User: The target is UPF0223 protein SERP0684 from Staphylococcus epidermidis: MEYQYPLDLDWTNDEMMKVIHFFNKIENYYEASVKGDEVLNAYKNFKHIVPGKADEKQIFKEFENKSGYNSYKVVQEIKKNPNQTLFSKDFD

The starting design is an 85-residue minibinder: SLRVKLRIYLSEDPKLAESEKAFLEQLFGEYRLPVEFEPVSRNGGLPAGVDVSEVNFPIIIKMIKNHSSDMEVEFAEVIEEDENQ

Predicted starting complex, target first:
Amino acid sequence: MEYQYPLDLDWTNDEMMKVIHFFNKIENYYEASVKGDEVLNAYKNFKHIVPGKADEKQIFKEFENKSGYNSYKVVQEIKKNPNQTLFSKDFD
Amino acid sequence: SLRVKLRIYLSEDPKLAESEKAFLEQLFGEYRLPVEFEPVSRNGGLPAGVDVSEVNFPIIIKMIKNHSSDMEVEFAEVIEEDENQ
């Protein structure tokens, strides 16, 4: 399945790539598996670009509408299990 | 669903072209679109009749031009697939 990421044309290439990279980690969680520290690091970089909670909510909704993946749930799941290293939807 | 192919003409300078190709491979490896790309060496300039405007992927085109203004993008063809009925 192929879709467009919810990007802002006002962002620099570096910012756009960081947002894509974050969503690639979300995709890995649902499609295979992902390391928790990689998701949290990608989320930290995403938050530097999208610091507001309302904006984050909108972007996560747009991504879910296109992909079916719930980014908020993934980030919260990983934060709940700080000692676990590897995550996937089949674990949840 | 229909897919399209983009032909992307690299800079004539070989060092720039190498960097541009690496960028394109990263971008299209991470970005999920119904788009395939073909990087093309520009040995002797841009081919005659290349139409580099009016591509339906403005974010991708912007990222390409932001990386190197020397790259040019052409809509090359429509690729049909029987995926996602």

Where do they meet?

Reply: The site combines the target's N-terminal loop, Met1 to Leu9, with a helical face from Asn13 to Glu31. The binder's first helix lies against target Met17 and Ile20, its second covers Leu7, Leu9 and Met16, and two binder arginines pair with target glutamates. All structures and binding effects here are computed, not measured.

User: Does G49T with S53A make the binder bind better?

Reply: Yes, predicted binding rises sharply, and this variant becomes the running best, the base for further mutations. In strand 2, Ala53 gains a backbone hydrogen bond to target Glu2, while position 49 makes no lasting contact. Binder Arg32 adds hydrogen bonds to target Asn24 and Asn28. Threonine suits strands better than glycine and may steady this one, but neither mutation is isolated.

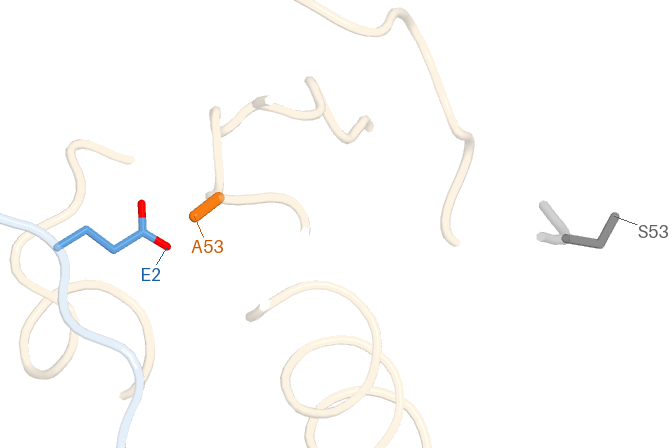
S53A near target Glu2, with the old binder overlaid on the new pose, the old side chain gray, the new orange and the target blue. These views use one predicted model apiece and draw its polar contacts as dashes; the discussion ignores those that don't recur across predictions.

User: State whether E30L with K62L is favourable or unfavourable.

Reply: Unfavourable, as predicted binding falls, so neither is kept. In helix 1, Leu30 preserves glutamate's packing but loses its side-chain hydrogen bonds to target His21 and Asn24. In helix 2, Leu62 only grazes target Leu9 and Met16, which lysine rests against. Either loss could matter.

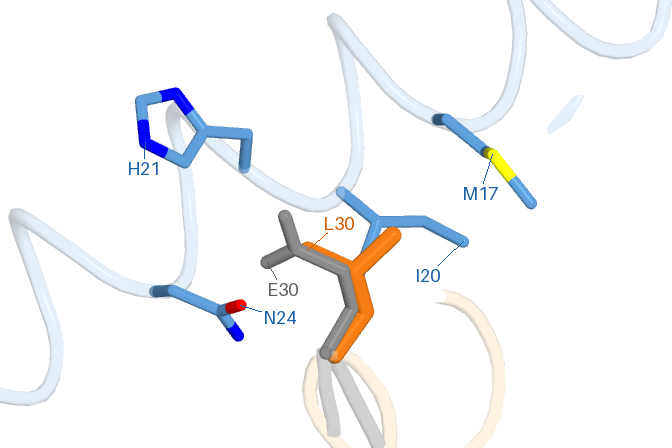
E30L beside target Met17, Ile20, His21 and Asn24.

User: Does V55Q with M63F reduce the binder's hold?

Reply: Yes, the modelled hold is greatly reduced. In helix 2, Gln55 meets target Gln4 as valine does. Phe63 keeps methionine's contacts and also reaches target Ile20, but helix 1 loses contacts with target Met17 and His21. The rigid ring may crowd the neighbouring helix.

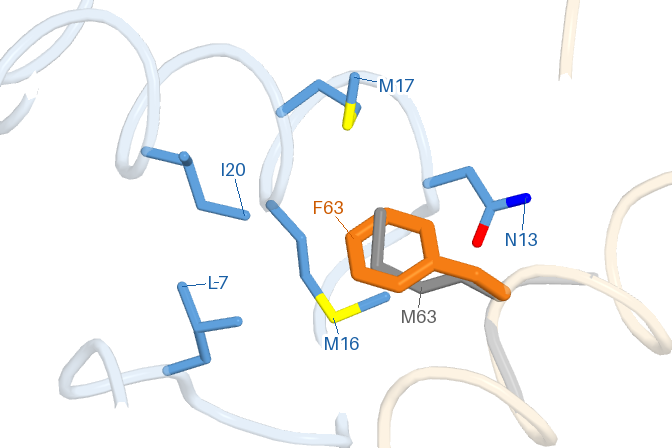
M63F among target Leu7, Asn13, Met16, Met17 and Ile20.

User: Do L16K, I59V and K62N improve binding?

Reply: No, predicted binding is far worse. Ile59 sits against target Leu7 and Met16, whereas the smaller valine only brushes Gln4 and Leu7. Asn62 keeps target Leu9 but loses Met16, and binder position 16 stays off the interface. The shorter side chains probably leave this hydrophobic patch poorly covered.

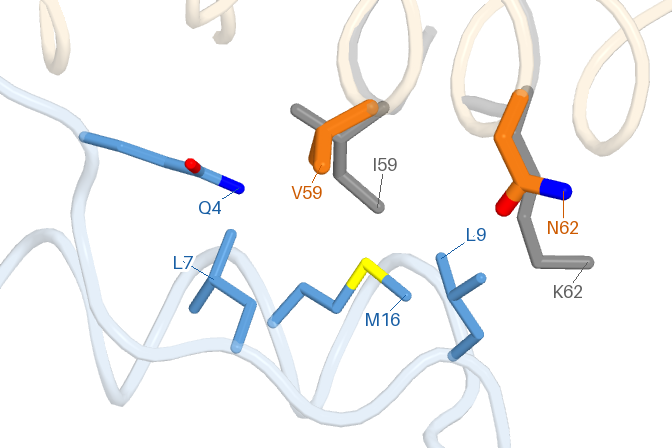
I59V and K62N near target Gln4, Leu7, Leu9 and Met16.

User: Is A53N with K62W favourable or unfavourable?

Reply: Strongly unfavourable in the prediction. In the running best, Ala53 bonds to target Glu2 and Lys62 lies across target Leu9 and Met16. The variant cannot be placed reliably on the target, so there are no new contacts to explain the drop.

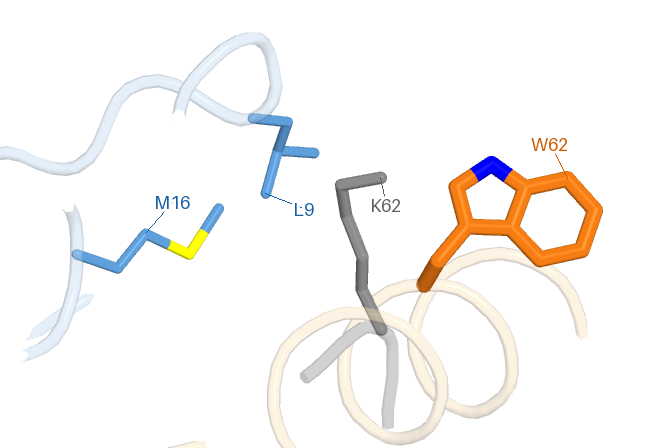
K62W with target Leu9 and Met16.

User: Does Y31F with R32T weaken the hold?

Reply: Yes, the computed hold is far weaker. Phe31 retains tyrosine's packing against target Tyr5 and Ile20. In the following loop, Thr32 loses arginine's salt bridges to target Glu27 and Glu31 and its hydrogen bonds to Asn24 and Asn28. Losing that long, charged side chain is the likelier cause, though the missing tyrosine hydroxyl could contribute.

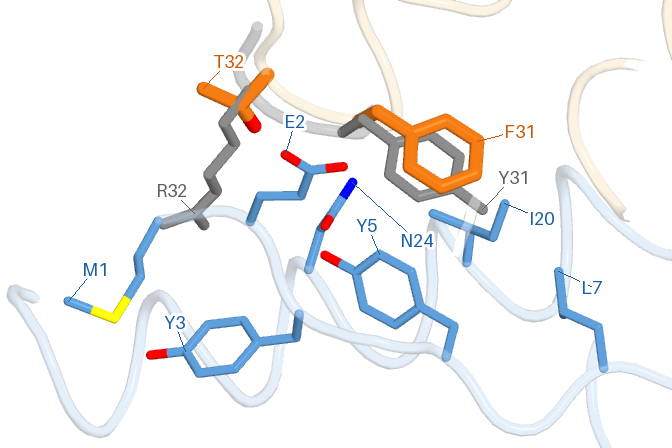
Y31F and R32T with target residues including Tyr5, Ile20 and Asn24.

User: Does K62R with M63V give better binding?

Reply: No, it is expected to bind far worse, and no trustworthy pose emerges. Met63 in the running best spans target Asn13, Met16 and Met17, beside the patch Lys62 covers. Valine is shorter and less suited to a helix, but its role here is conjecture.

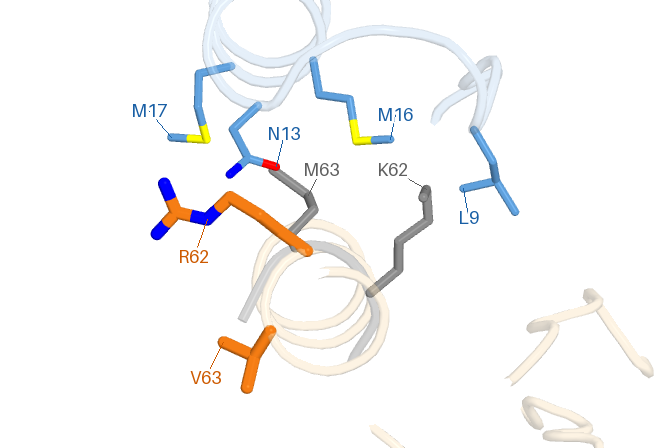
M63V and K62R with target Leu9, Asn13, Met16 and Met17.

User: State whether E30L with H67Q helps or harms binding.

Reply: It helps predicted binding, and this becomes the running best. Leu30 again gives up side-chain hydrogen bonds while staying against target Met17, Ile20 and His21, a largely nonpolar surface that plausibly suits leucine. Binder Phe23 also reaches target Met17. Gln67, like histidine, only skims target Asn13. Since the earlier E30L variant fares worse, the partner matters: K62L may hurt, H67Q may help, or both.

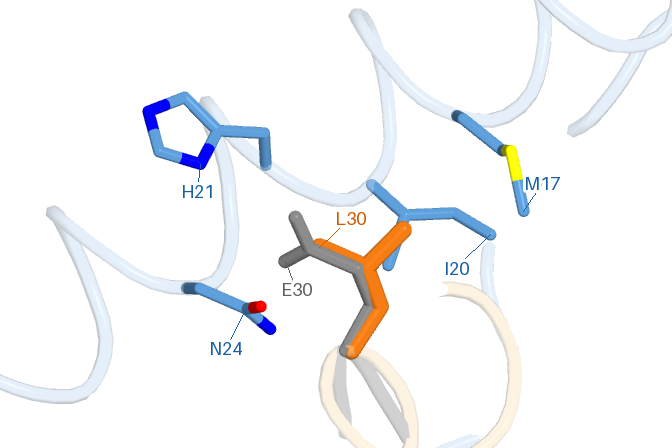
E30L against target Met17, Ile20, His21 and Asn24.

User: Does Y31M with N56R loosen the hold?

Reply: Yes, the predicted hold is much looser. Met31 loses the ring's packing against target Tyr5 and Ile20. In helix 2, Arg56 trades asparagine's hydrogen bond to target Glu2 for a salt bridge and keeps the bond to the Tyr3 backbone. The lost ring may be responsible, or arginine may be too bulky here.

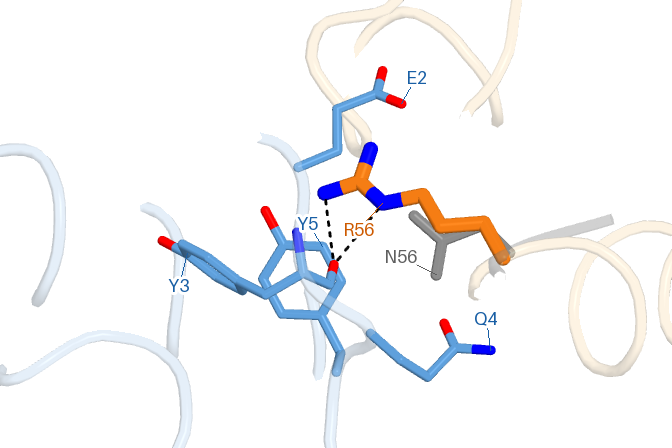
N56R beside target Glu2, Tyr3, Gln4 and Tyr5.

User: Do N56D, K62T and Q67F strengthen binding?

Reply: No, modelled binding drops steeply. Asp56 shifts from target Glu2 and Tyr3 to Gln4, perhaps repelled by the glutamate, and binder Arg3 loses its salt bridge to target Glu2. Thr62 lets go of target Leu9, while Phe67 remains at the fringe of target Asn13.

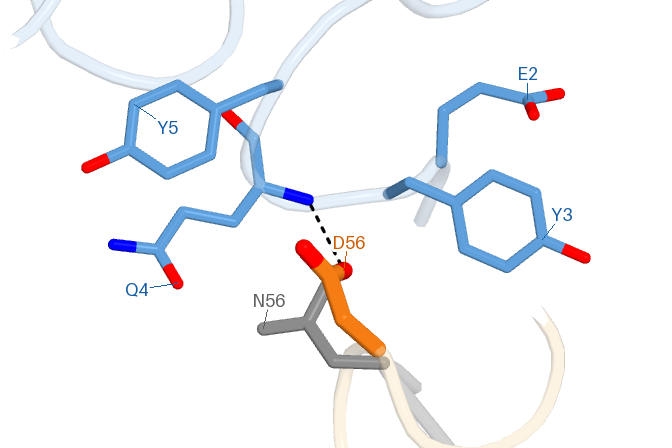
N56D near target Glu2, Tyr3, Gln4 and Tyr5.

User: Is R32S with N66I favourable or unfavourable?

Reply: Unfavourable, by prediction. Ser32 touches target Met1 in place of arginine's bonds to Asn24, Glu27 and Asn28. In helix 2, Ile66 still meets target Asn13, but its side chain cannot hydrogen-bond. Packing alone seems a poor substitute for these polar links.

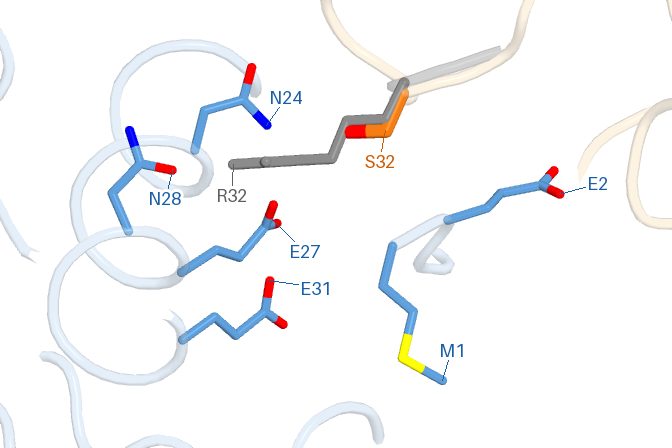
R32S with target residues including Met1, Asn24, Glu27 and Asn28.

User: Does N56T with Q67S reduce the hold?

Reply: Yes, the computed hold falls a long way. Thr56 loses the hydrogen bonds to target Glu2 and Tyr3, and binder Arg3 again loses its salt bridge. Position 67 hardly meets target Asn13 either way, which points to threonine's shorter reach at 56 as the likelier problem.

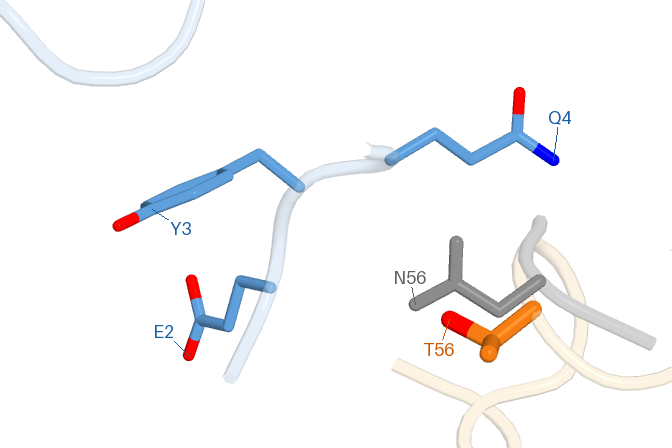
N56T beside target Glu2, Tyr3 and Gln4.

User: Do Q26E, K62H and F75V make it bind better?

Reply: Yes, predicted binding goes up slightly, and all three join the running best. His62 covers target Leu9 and Met16, where lysine by now reaches only Leu9. Glu26 in helix 1 keeps glutamine's contact with target Met17, and position 75 in strand 3 stays off the interface. Binder Gln67 gains a hydrogen bond to target Asn13. That bond and histidine's wider coverage may explain the small gain.

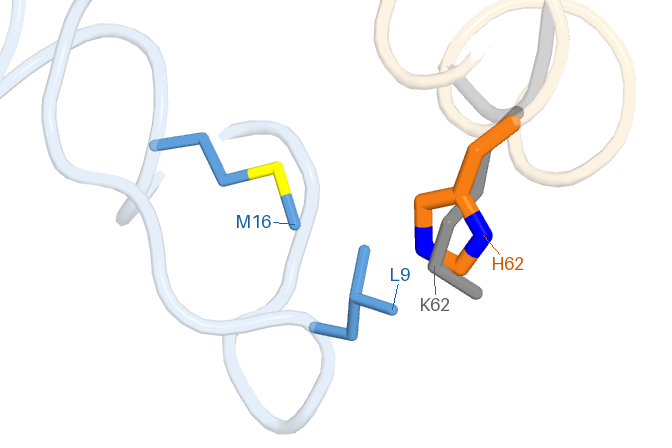
K62H against target Leu9 and Met16.

User: State whether K15E with Q67P is favourable or unfavourable.

Reply: Slightly unfavourable in the model. Binder position 15 makes no lasting contact either way. Pro67 loses the hydrogen bond to target Asn13 and may distort helix 2, where Ile59 and Met63 lose contact with target Leu7 and Met17 respectively.

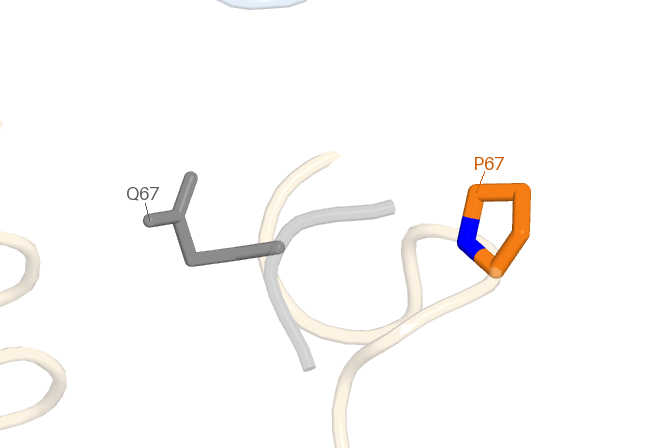
Q67P with the old binder overlaid on the new pose and no target residue near enough to draw.

User: Does E26V with V55Q weaken the hold?

Reply: No, the predicted hold is about the same, and the running best stands. Val26 still meets target Met17, and Gln55 target Gln4, so both positions seem tolerant. This also suggests M63F is the costly mutation in the earlier V55Q variant, although the backgrounds differ.

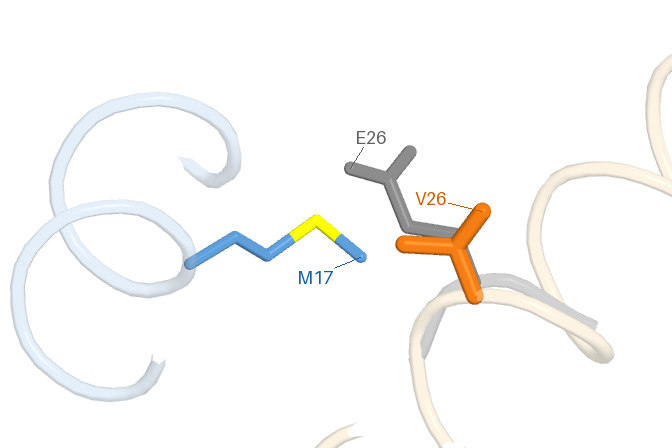
E26V beside target Met17.

User: Does R3K with I59M improve binding?

Reply: No, computed binding stays about level, and neither is kept. Lys3 in strand 1 preserves the salt bridge to target Glu2. Met59 covers target Leu7 and Met16 as isoleucine does, and adds Leu9. Keeping the charge and hydrophobic bulk appears to be enough.

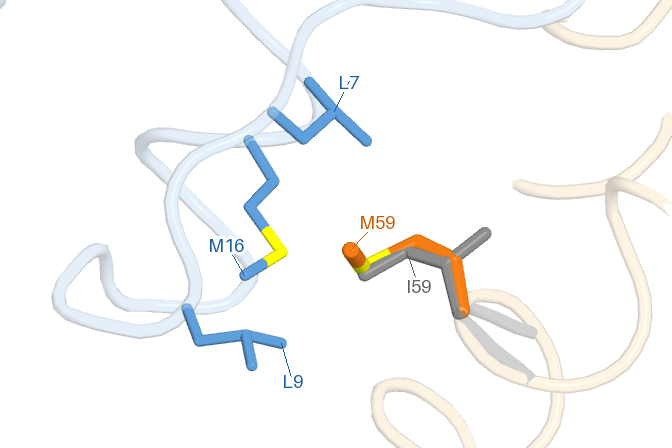
I59M among target Leu7, Leu9 and Met16.

User: Which design is best overall?

Reply: The one carrying Q26E, E30L, G49T, S53A, K62H, H67Q and F75V. Its interface is confidently modelled, and it is predicted to bind far better than the start: SLRVKLRIYLSEDPKLAESEKAFLEELFGLYRLPVEFEPVSRNGGLPATVDVAEVNFPIIIHMIKNQSSDMEVEVAEVIEEDENQ

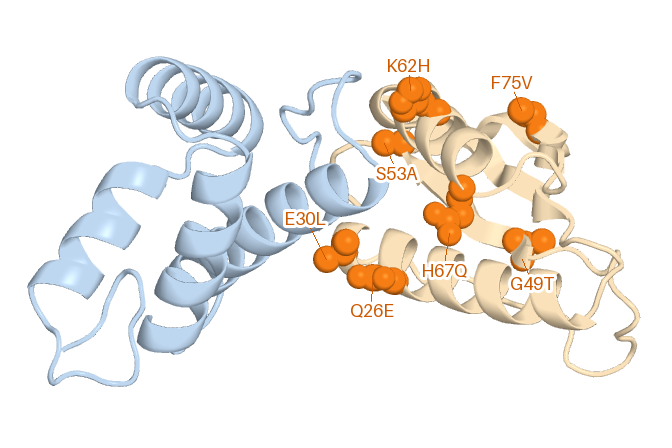
The final complex, with the target pale blue, the binder pale orange and side chains that differ from the start as orange spheres.

User: What does this target want from a binder?

Reply: The predictions favour a hydrophobic centre between polar anchors, though the mutations come in groups, so individual roles are inferred. In the centre, they favour binder Leu30 and an aromatic Tyr31 around target Ile20, isoleucine or methionine at 59 over target Leu7, and a flexible Met63 across target Met16 and Met17. Histidine or lysine at 62 covers target Leu9.

At the edges, they favour binder Arg32 reaching target Asn24, Glu27 and Asn28. Binder Asn56, the Ala53 backbone and a positive charge at 3 engage target Glu2, with Thr49 possibly supporting strand 2. Binder Asn66 and Gln67 offer amides to target Asn13.

Binder positions 26 and 55 allow some freedom. The predictions argue against shortening 32 or 59, removing the ring at 31, replacing Asn56 or Met63, or putting proline at 67.